# Editing a nanobody against GABARAP

A leucine on an exposed strand marks the binding site studied here on gamma-aminobutyric acid receptor-associated protein (GABARAP), a small protein involved in autophagy. Its backbone offers hydrogen bonds and its side chain a nonpolar surface. All structures and binding effects below were computed, not measured, and may be mistaken.

Target: MKWAYKDENPFERRLAEGKKIRNKYPDRIPVIVEKHPTSRLKDLDKKKYLVPSDLTVGQFYFLIRKRIQLRPEESLFFFVNNVIPQTMTTMGQLYRDHFEEDLFLYIAYNDESVYGS

Starting nanobody: QVQLQESGGGLVQAGGSLRLSCAVSGSSFSSNAIGWYRQAPGKQREFVASISSGGSTYYRDSVKGRFTISRDNAKNTVYLQMNSLKPEDTAVYYCNAEREYSGGYIVGLEYWGQGTQVTVSS

Folding the sequences together gives this model.
Amino acid sequence: MKWAYKDENPFERRLAEGKKIRNKYPDRIPVIVEKHPTSRLKDLDKKKYLVPSDLTVGQFYFLIRKRIQLRPEESLFFFVNNVIPQTMTTMGQLYRDHFEEDLFLYIAYNDESVYGS
Amino acid sequence: QVQLQESGGGLVQAGGSLRLSCAVSGSSFSSNAIGWYRQAPGKQREFVASISSGGSTYYRDSVKGRFTISRDNAKNTVYLQMNSLKPEDTAVYYCNAEREYSGGYIVGLEYWGQGTQVTVSS
């Protein structure tokens, strides 16, 4: 997965931003959400989301579906480190297991489940 | 706390125009992205358009070129100019505010208005 956020922001800037966000909002999870480059889905208007720690992956999934205007019959899959997370996992649990060195959690979305990231 | 009040709905013939207003009161208007959603009878609420605090706009494909969202920060009001209206645009239109942070969204800090009816007759 090639992340636009990482291309646009050097590591030192991302880390500084991550530290600032974690200090200001210690009970929330900073998330970067990007479309997989090969996906035919719409891009999001913003990549950065600050979510409650107890929000489930399933709840976040429906939020993203709404924002990209998916019809009920259209497929959406999340990938974290190339693995589809369970819908009942909380964003806090996902962050604890998968946060990156810049202190962000990275989630890719795609319309296909066979090739993640 | 943010409170939202929609206005400007009504009955219009197909091909006509309406301008909806969303007056925002309470906490800082400039810290929120404002969006419009609509719900037709028997259907789920769907996204129509949004405008960020910085002025960036986003539209549902079916309304692009017909609808224009704009923001007047001096009046704490967001407008939805709806042109070339079709019977399929008939719905209750709701405005929504979402708290923003540093170019992103704070999920779970959103507010909704009461809605305004738009009816487009053939």
């Amino acid at each position: 997965m090639k992340w636009a956020y990482k291309d646009e922001n050097p590591f030192e800037r991302r880390l500084a931003e991550g530290k600032k966000i974690r200090n200001k909002y210690p009970d929330r999870i900073p998330v970067i959400v990007e479309k997989h480059p090969t996906s035919r889905l719409k891009d999001l208007d913003k990549k950065k989301y600050l979510v409650p720690s107890d929000l489930t992956v399933g709840q976040f999934y429906f939020l993203i579906r709404k924002r990209i205007q998916l019809r009920p019959e259209e497929s959406l899959f999340f990938f974290v480190n190339n693995v589809i997370p369970q819908t009942m996992t909380t964003m806090g649990q996902l962050y604890r297991d998968h946060f990156e060195e810049d202190l962000f959690l990275y989630i890719a979305y795609n319309d296909e489940s066979v090739y993640g990231s | 706390q943010v409170q939202l009040q929609e206005s400007g709905g009504g009955l219009v013939q197909a091909g006509g125009s309406l301008r909806l207003s969303c007056a925002v009161s309470g906490s800082s208007f400039s810290s929120n992205a404002i969006g419009w959603y609509r719900q037709a009878p028997g259907k789920q609420r769907e996204f129509v358009a949004s405008i960020s605090s910085g002025g960036s706009t986003y539209y549902r494909d079916s309304v692009k070129g017909r609808f224009t969202i704009s923001r007047d920060n001096a009046k704490n009001t967001v407008y939805l100019q709806m042109n070339s209206l079709k019977p399929e645009d008939t719905a209750v239109y709701y405005c929504n505010a979402e708290r923003e942070y540093s170019g992103g969204y704070i999920v779970g800090l959103e507010y909704w208005g009461q809605g305004t009816q738009v009816t487009v007759s053939s």

Numbering runs sequentially along each chain, not by an antibody scheme. In the starting model, the binder's third complementarity-determining loop, CDR3, paired with the backbone of that leucine, Leu50, and of the target's Lys48. Each design was made by editing the best binder so far, called the template.

## Histidine in place of Glu100, phenylalanine in place of Tyr101

In CDR3, Glu100 formed a salt bridge with target Lys46. Tyr101 lay against target Ile21, Lys48, Tyr49 and Leu50 and hydrogen-bonded to the Tyr49 backbone. After both edits, the binder showed a loss in predicted affinity relative to the template.

No reliable pose emerged. Removing either the charge or the hydroxyl could have been responsible.

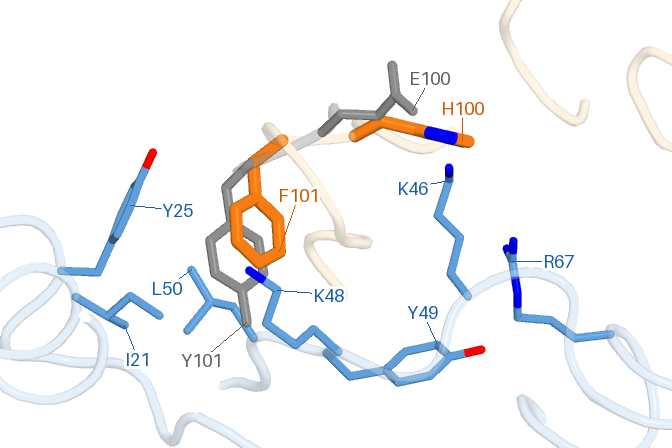
Binder His100 and Phe101 near target Lys46 and Tyr49, with old side chains gray, new ones orange and target residues blue. Throughout, dashed lines are the polar contacts of just the one model drawn; the text goes by what most predictions agree on, which may be fewer bonds.

## Isoleucine in place of Tyr105

Tyr105 in CDR3 touched target Asp45, Lys46, Tyr49 and Arg67, hydrogen-bonding to Asp45. Once isoleucine replaced it, the binder was predicted to grip more tightly, and this design became the template.

Ile105 kept the packing against target Lys46 and Tyr49 and the backbone bonds to Lys48 and Leu50. Side chains branched at the beta carbon favor strands, which may have outweighed the lost contacts.

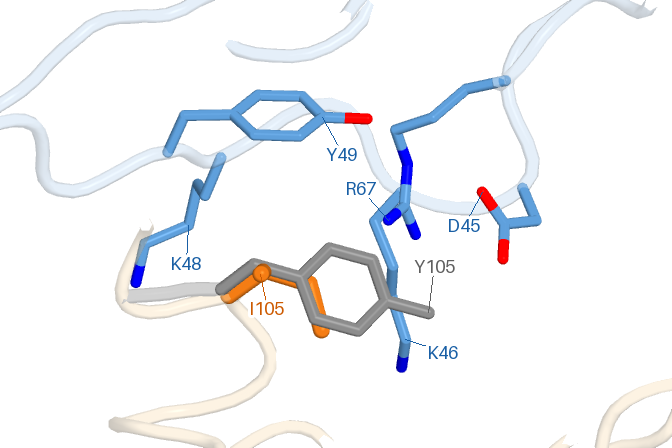
Isoleucine in place of Tyr105, beside target Asp45, Lys46 and Tyr49.

## Alanine in place of Ser50, glutamine in place of Glu100, tyrosine in place of Ile105

Ser50 in CDR2 grazed target Asp45, Glu100 paired with target Lys46, and Ile105 met target Lys46 and Tyr49. With these edits, the modelled association seemed to deteriorate sharply.

The binder could not be placed confidently. Restoring tyrosine presumably undid the previous gain, and neutralizing Glu100 may have added to the cost.

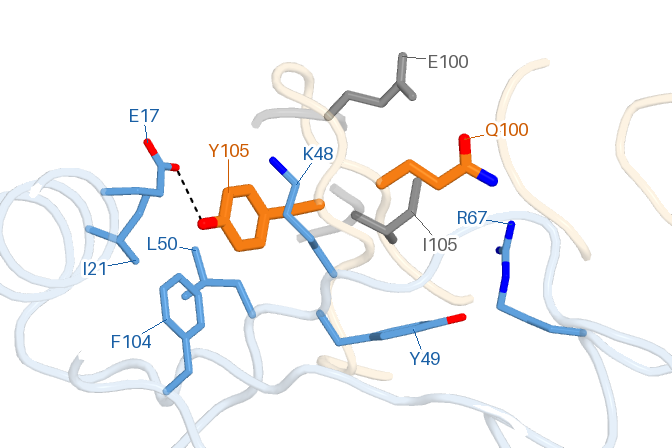
Binder Tyr105 and Gln100, with target Lys48, Tyr49 and Arg67.

## Methionine in place of Tyr101

The template's Tyr101 rested on target Ile21 and Leu50. After this single edit, the binder showed a large loss in predicted affinity.

No dependable pose remained. Methionine is nonpolar but flexible, so this surface between helix and strand may prefer a broad, rigid ring.

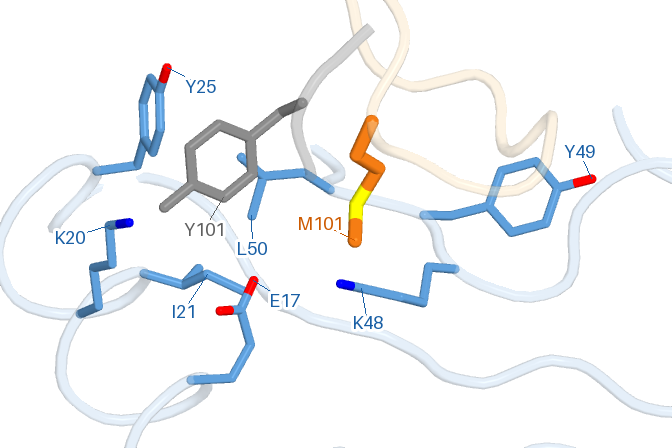
Binder Met101 laid onto the template's pose, near target Ile21 and Leu50.

## Asparagine in place of Ser50, serine in place of Glu98, arginine in place of Tyr101

Ser50 brushed target Asp45, CDR3's Glu98 formed a salt bridge with target Arg67, and Tyr101 covered target Ile21 and Leu50. Once these edits were made, the binder was expected to grip far more loosely.

Its placement was uncertain. Losing an acid and adding a base probably suited this lysine-rich site poorly, although losing the ring might have sufficed.

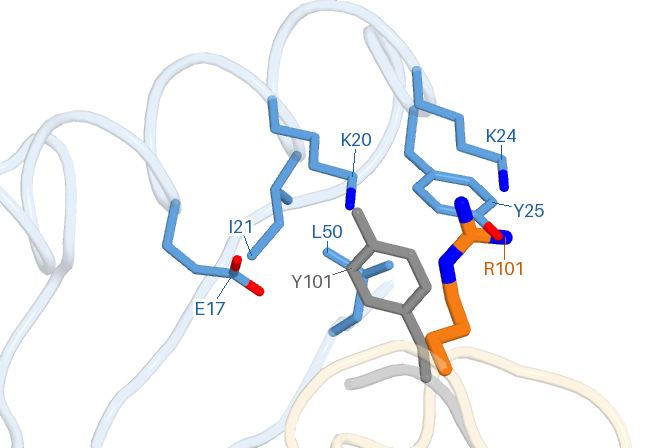
Binder Arg101 on the template's pose, near target Lys20, Ile21 and Lys24.

## Tyrosine in place of Glu98, arginine in place of Ser102, serine in place of Ile105

Glu98 paired with target Arg67, Ser102 hydrogen-bonded to target Glu17 and, through its backbone, Lys48, and Ile105 leaned on target Lys46 and Tyr49. With these CDR3 edits, the computed association seemed to worsen greatly.

No new contacts could be assigned. A lost salt bridge, added positive charge and reduced nonpolar packing were all plausible causes.

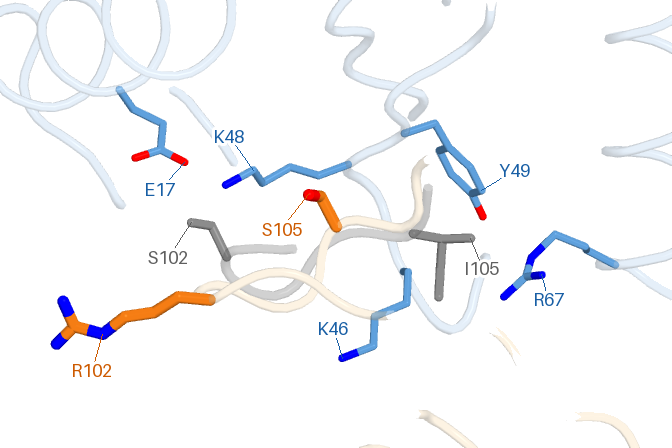
Binder Ser105 and Arg102 on the template's pose, with target Glu17, Lys46 and Tyr49.

## Leucine in place of Ser31

Ser31 in CDR1 had no lasting contact with the target. After the change to leucine, predicted affinity fell far below the template's.

The model gave no trustworthy pose, and the contacts did not explain the loss.

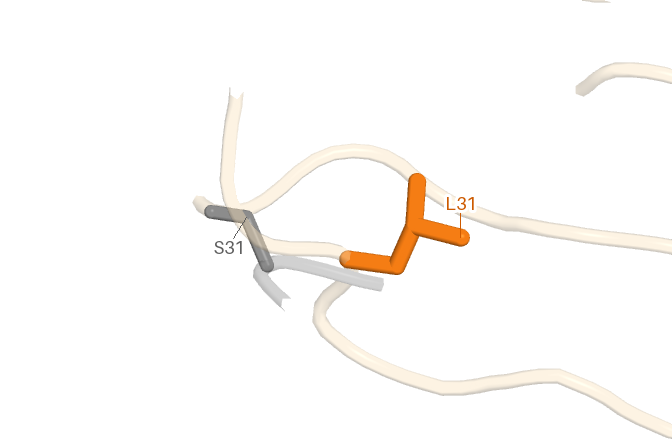
Binder Leu31 on the template's pose, with no target residue close enough to draw.

## Phenylalanine in place of Tyr59, asparagine in place of Gly103, serine in place of Val107

Tyr59 in CDR2 made no consistent contact, and Gly103 in CDR3 skimmed target Lys46. Val107 nestled among target Tyr49, Val51, Pro52 and Leu63, its backbone bonding to Arg28 and Leu50. Once all three were changed, the predicted grip was much looser.

No convincing complex formed. A small polar serine in valine's nonpolar niche was the likeliest cause, though it was never tested alone.

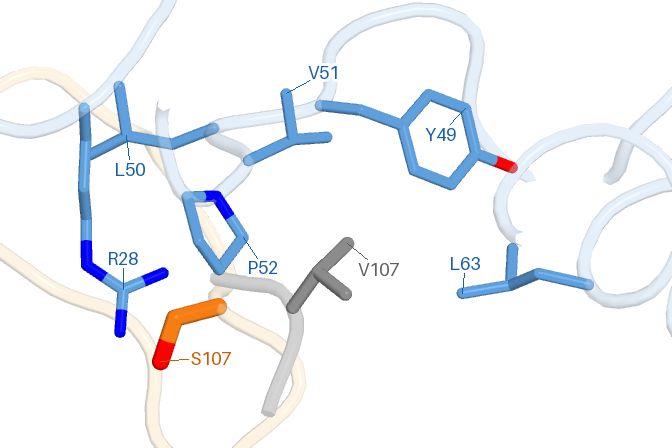
Binder Ser107 on the template's pose, among target Tyr49, Val51, Pro52 and Leu63.

## Aspartate in place of Ser50, threonine in place of Ser52, aspartate in place of Gly104

Ser50 and Ser52 in CDR2 and Gly104 in CDR3 lightly touched target Asp45, Lys46 and Lys48, respectively. With these edits, the modelled association seemed to deteriorate severely.

The pose was unresolved. The binder's Asp50 might have repelled target Asp45, or the loop might have needed glycine's flexibility.

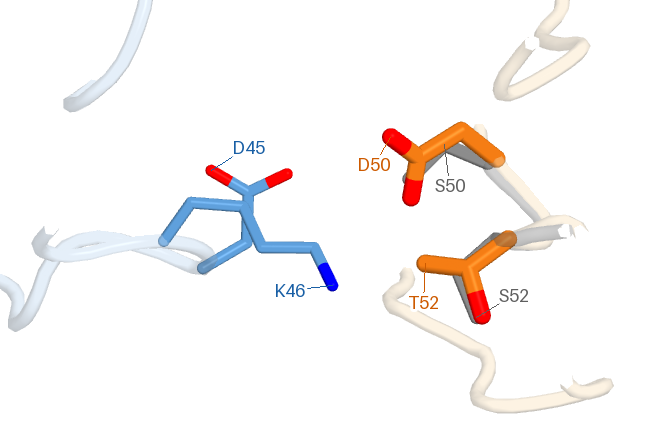
Binder Asp50 and Thr52 on the template's pose, beside target Asp45 and Lys46.

## Leucine in place of Arg99

Arg99 in CDR3 made no persistent target contact. After leucine replaced it, the binder showed a gain in predicted affinity and became the template.

Leu99 made none either, but its neighbors' contacts shifted. Tyr101 gained target Lys20 and Lys24, Ser102 traded its bond to target Glu17 for packing against Ile21, and Ile106 left target Leu50. The edit may have reshaped the loop or eased repulsion from the basic site.

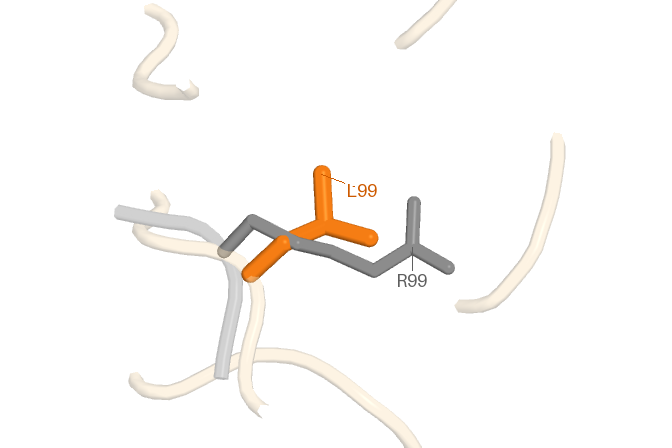
Leucine in place of Arg99, with no target residue near enough to draw.

## Asparagine in place of Tyr58, glycine in place of Ser102, valine in place of Ile106

Tyr58 in CDR2 lay against target Asp45 and bonded to its backbone. Ser102 contacted target Ile21 and Lys48, and Ile106 rested on target Tyr25 and Arg28. Once these edits were made, the binder was predicted to grip more tightly, and all three entered the template.

Asn58 only grazed target Asp45, Gly102 retained the backbone bond to target Lys48, and Val106 kept isoleucine's partners. The framework's Asp61 lost its salt bridge to target Lys42. These reduced contacts did not explain the gain, and no single edit could be credited.

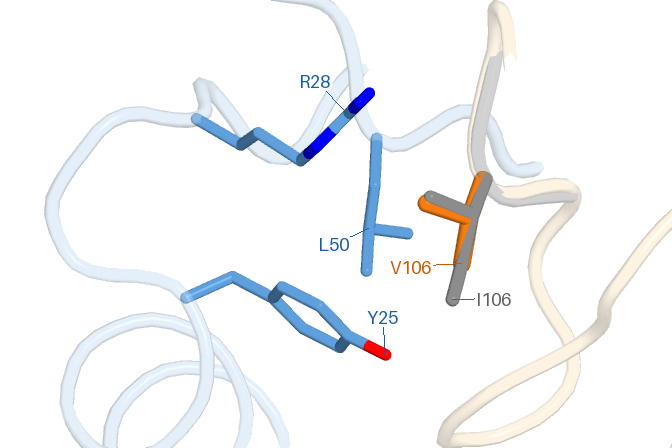
Valine in place of Ile106, beside target Tyr25, Arg28 and Leu50.

## Asparagine in place of Gly102

The backbone of Gly102 hydrogen-bonded to target Lys48. With asparagine there, the predicted association seemed to hold, and the template kept glycine.

Asn102 made the same bond, suggesting that this position contributed mainly through its backbone.

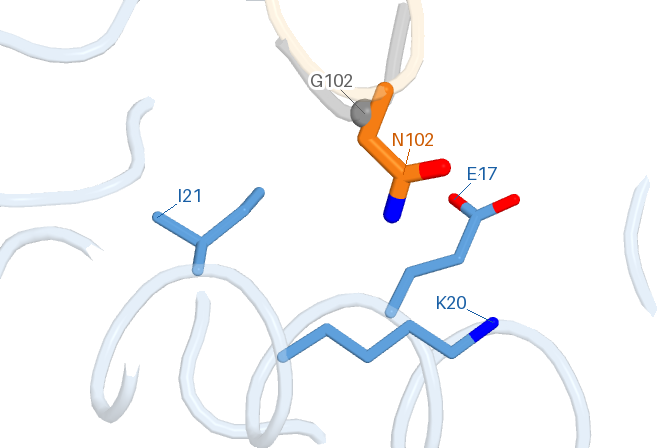
Asparagine in place of Gly102, near target Glu17, Lys20 and Ile21.

## Histidine in place of Asn58, alanine in place of Tyr101, threonine in place of Val107

Asn58 brushed target Asp45, Tyr101 spanned target Lys20, Ile21, Lys24, Tyr25 and Leu50, and Val107 sat against target Tyr49 through Pro52 and Leu63. After these edits, the binder showed a steep loss in computed affinity.

No secure pose was found. Removing the ring and introducing a hydroxyl probably compromised two nonpolar contacts at once.

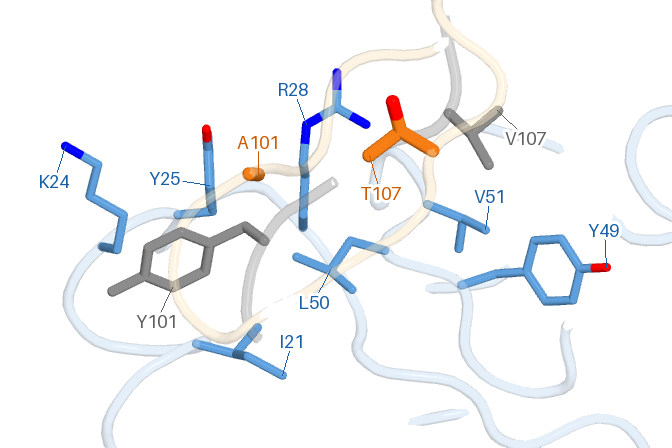
Binder Ala101 and Thr107 on the template's pose, with target Ile21, Tyr25 and Val51.

## Glutamate in place of Gly104

Gly104 just reached target Lys48 and Leu50. Once it became glutamate, the binder was expected to grip far more loosely.

The pose was unreliable, despite a nearby lysine that might have welcomed an acid. There may have been no room for a side chain, or the turn may have required glycine, consistent with the earlier Asp104 design.

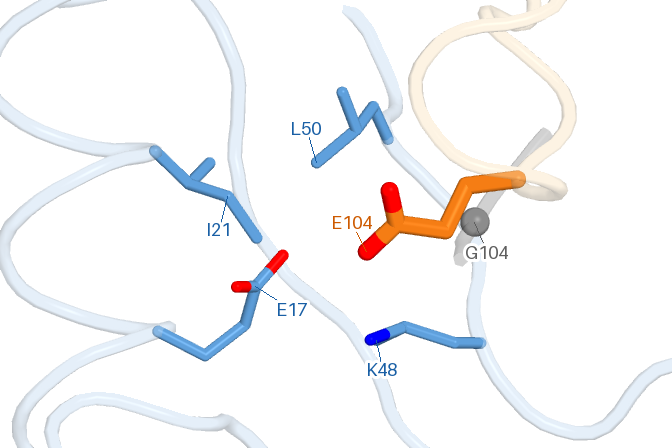
Glutamate in place of Gly104, near target Glu17, Lys48 and Leu50.

## Glutamates in place of Gly103 and Gly104, methionine in place of Ile105

Gly103 skimmed target Glu17, Lys46 and Lys48, Gly104 grazed target Lys48 and Leu50, and Ile105 pressed against target Lys46 and Tyr49. With these edits, the modelled association seemed to deteriorate markedly.

No contacts could be read with confidence. Glu104 alone had caused a large predicted loss, so little could be inferred about its companions.

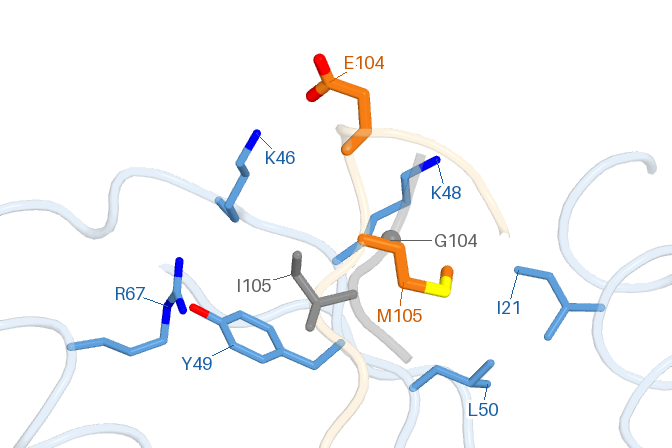
Binder Glu104 and Met105, with target Lys46, Lys48, Tyr49 and Leu50.

## Threonine in place of Val106

Val106 lay against target Tyr25 and Arg28. After the change to threonine, the binder showed a large loss in predicted affinity.

The complex could not be modelled reliably. Threonine resembles valine in shape but exchanges a methyl for a hydroxyl, so polarity was the probable fault, especially as isoleucine had also been accommodated.

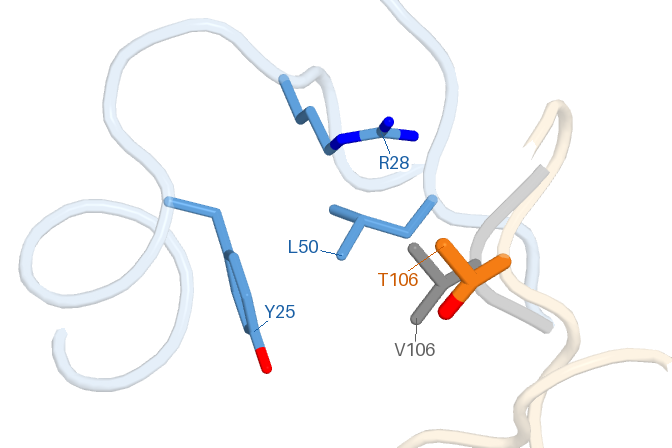
Threonine in place of Val106, beside target Tyr25, Arg28 and Leu50.

## Aspartate in place of Gly103, phenylalanine in place of Leu109

Gly103 made glancing contact with target Glu17, Lys46 and Lys48, as did CDR3's Leu109 with target Arg28. Once both edits were made, the binder was predicted to grip more tightly than the template, and both were kept.

Asp103 formed a salt bridge with target Lys48, though it lay near the like-charged Glu17. The binder's Gly102 lost its backbone bond to that lysine, and Phe109 only brushed target Arg28. The new bridge may explain the gain, but neither edit was isolated.

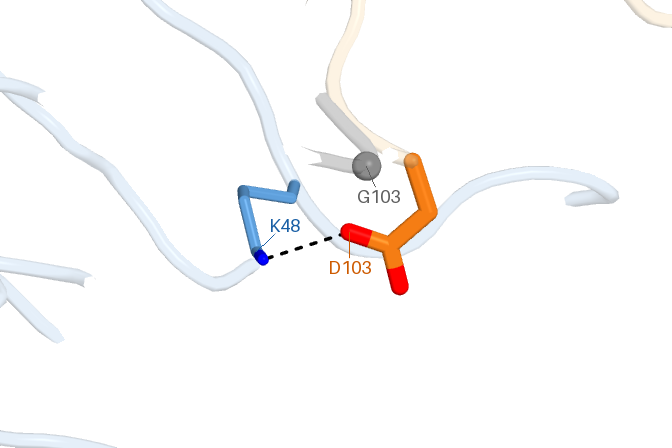
Aspartate in place of Gly103, beside target Lys48.

## The resulting design and the target's preferences

That last design was the best overall, carrying Asn58, Leu99, Gly102, Asp103, Ile105, Val106 and Phe109. Its predicted binding was far better than the starting nanobody's, with moderate confidence in the modelled interface.

Final nanobody: QVQLQESGGGLVQAGGSLRLSCAVSGSSFSSNAIGWYRQAPGKQREFVASISSGGSTNYRDSVKGRFTISRDNAKNTVYLQMNSLKPEDTAVYYCNAELEYGDGIVVGFEYWGQGTQVTVSS

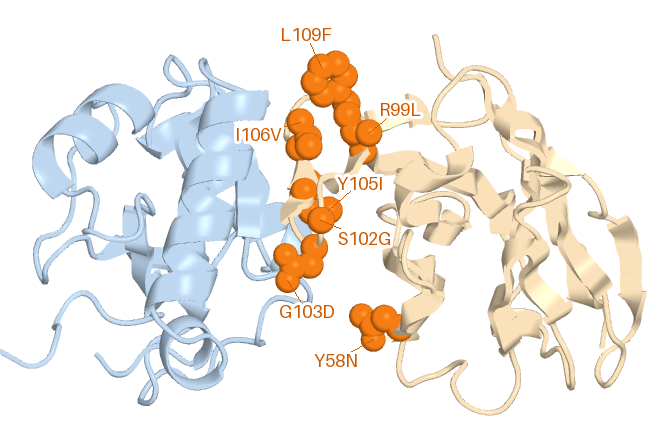
The final complex, with the target pale blue, the binder pale orange and side chains changed from the start as orange spheres.

The predictions favored a CDR3 whose positions 105 and 107 paired with the backbone of target Lys48 and Leu50. This stretch did best with branched nonpolar side chains: isoleucine at 105 against target Lys46 and Tyr49, valine at 106 against target Tyr25 and Arg28, and valine at 107 in the niche around target Val51 and Leu63. Tyrosine was favored at binder position 101, covering target Leu50 and the helix around Ile21.

Around this core, the binder's Glu98, Glu100 and Asp103 met target Arg67, Lys46 and Lys48, respectively, although none was tested alone. Leucine was preferred to arginine at binder position 99.

Single edits to the binder argued against methionine at 101, glutamate in place of Gly104, threonine at 106 and, for unexplained reasons, leucine at 31. Combined edits also cautioned against polar residues at 105 and 107 and against removing the acids. Overall, the predictions favored a nonpolar strand, a glycine just before it, and acids placed within reach of the target's bases.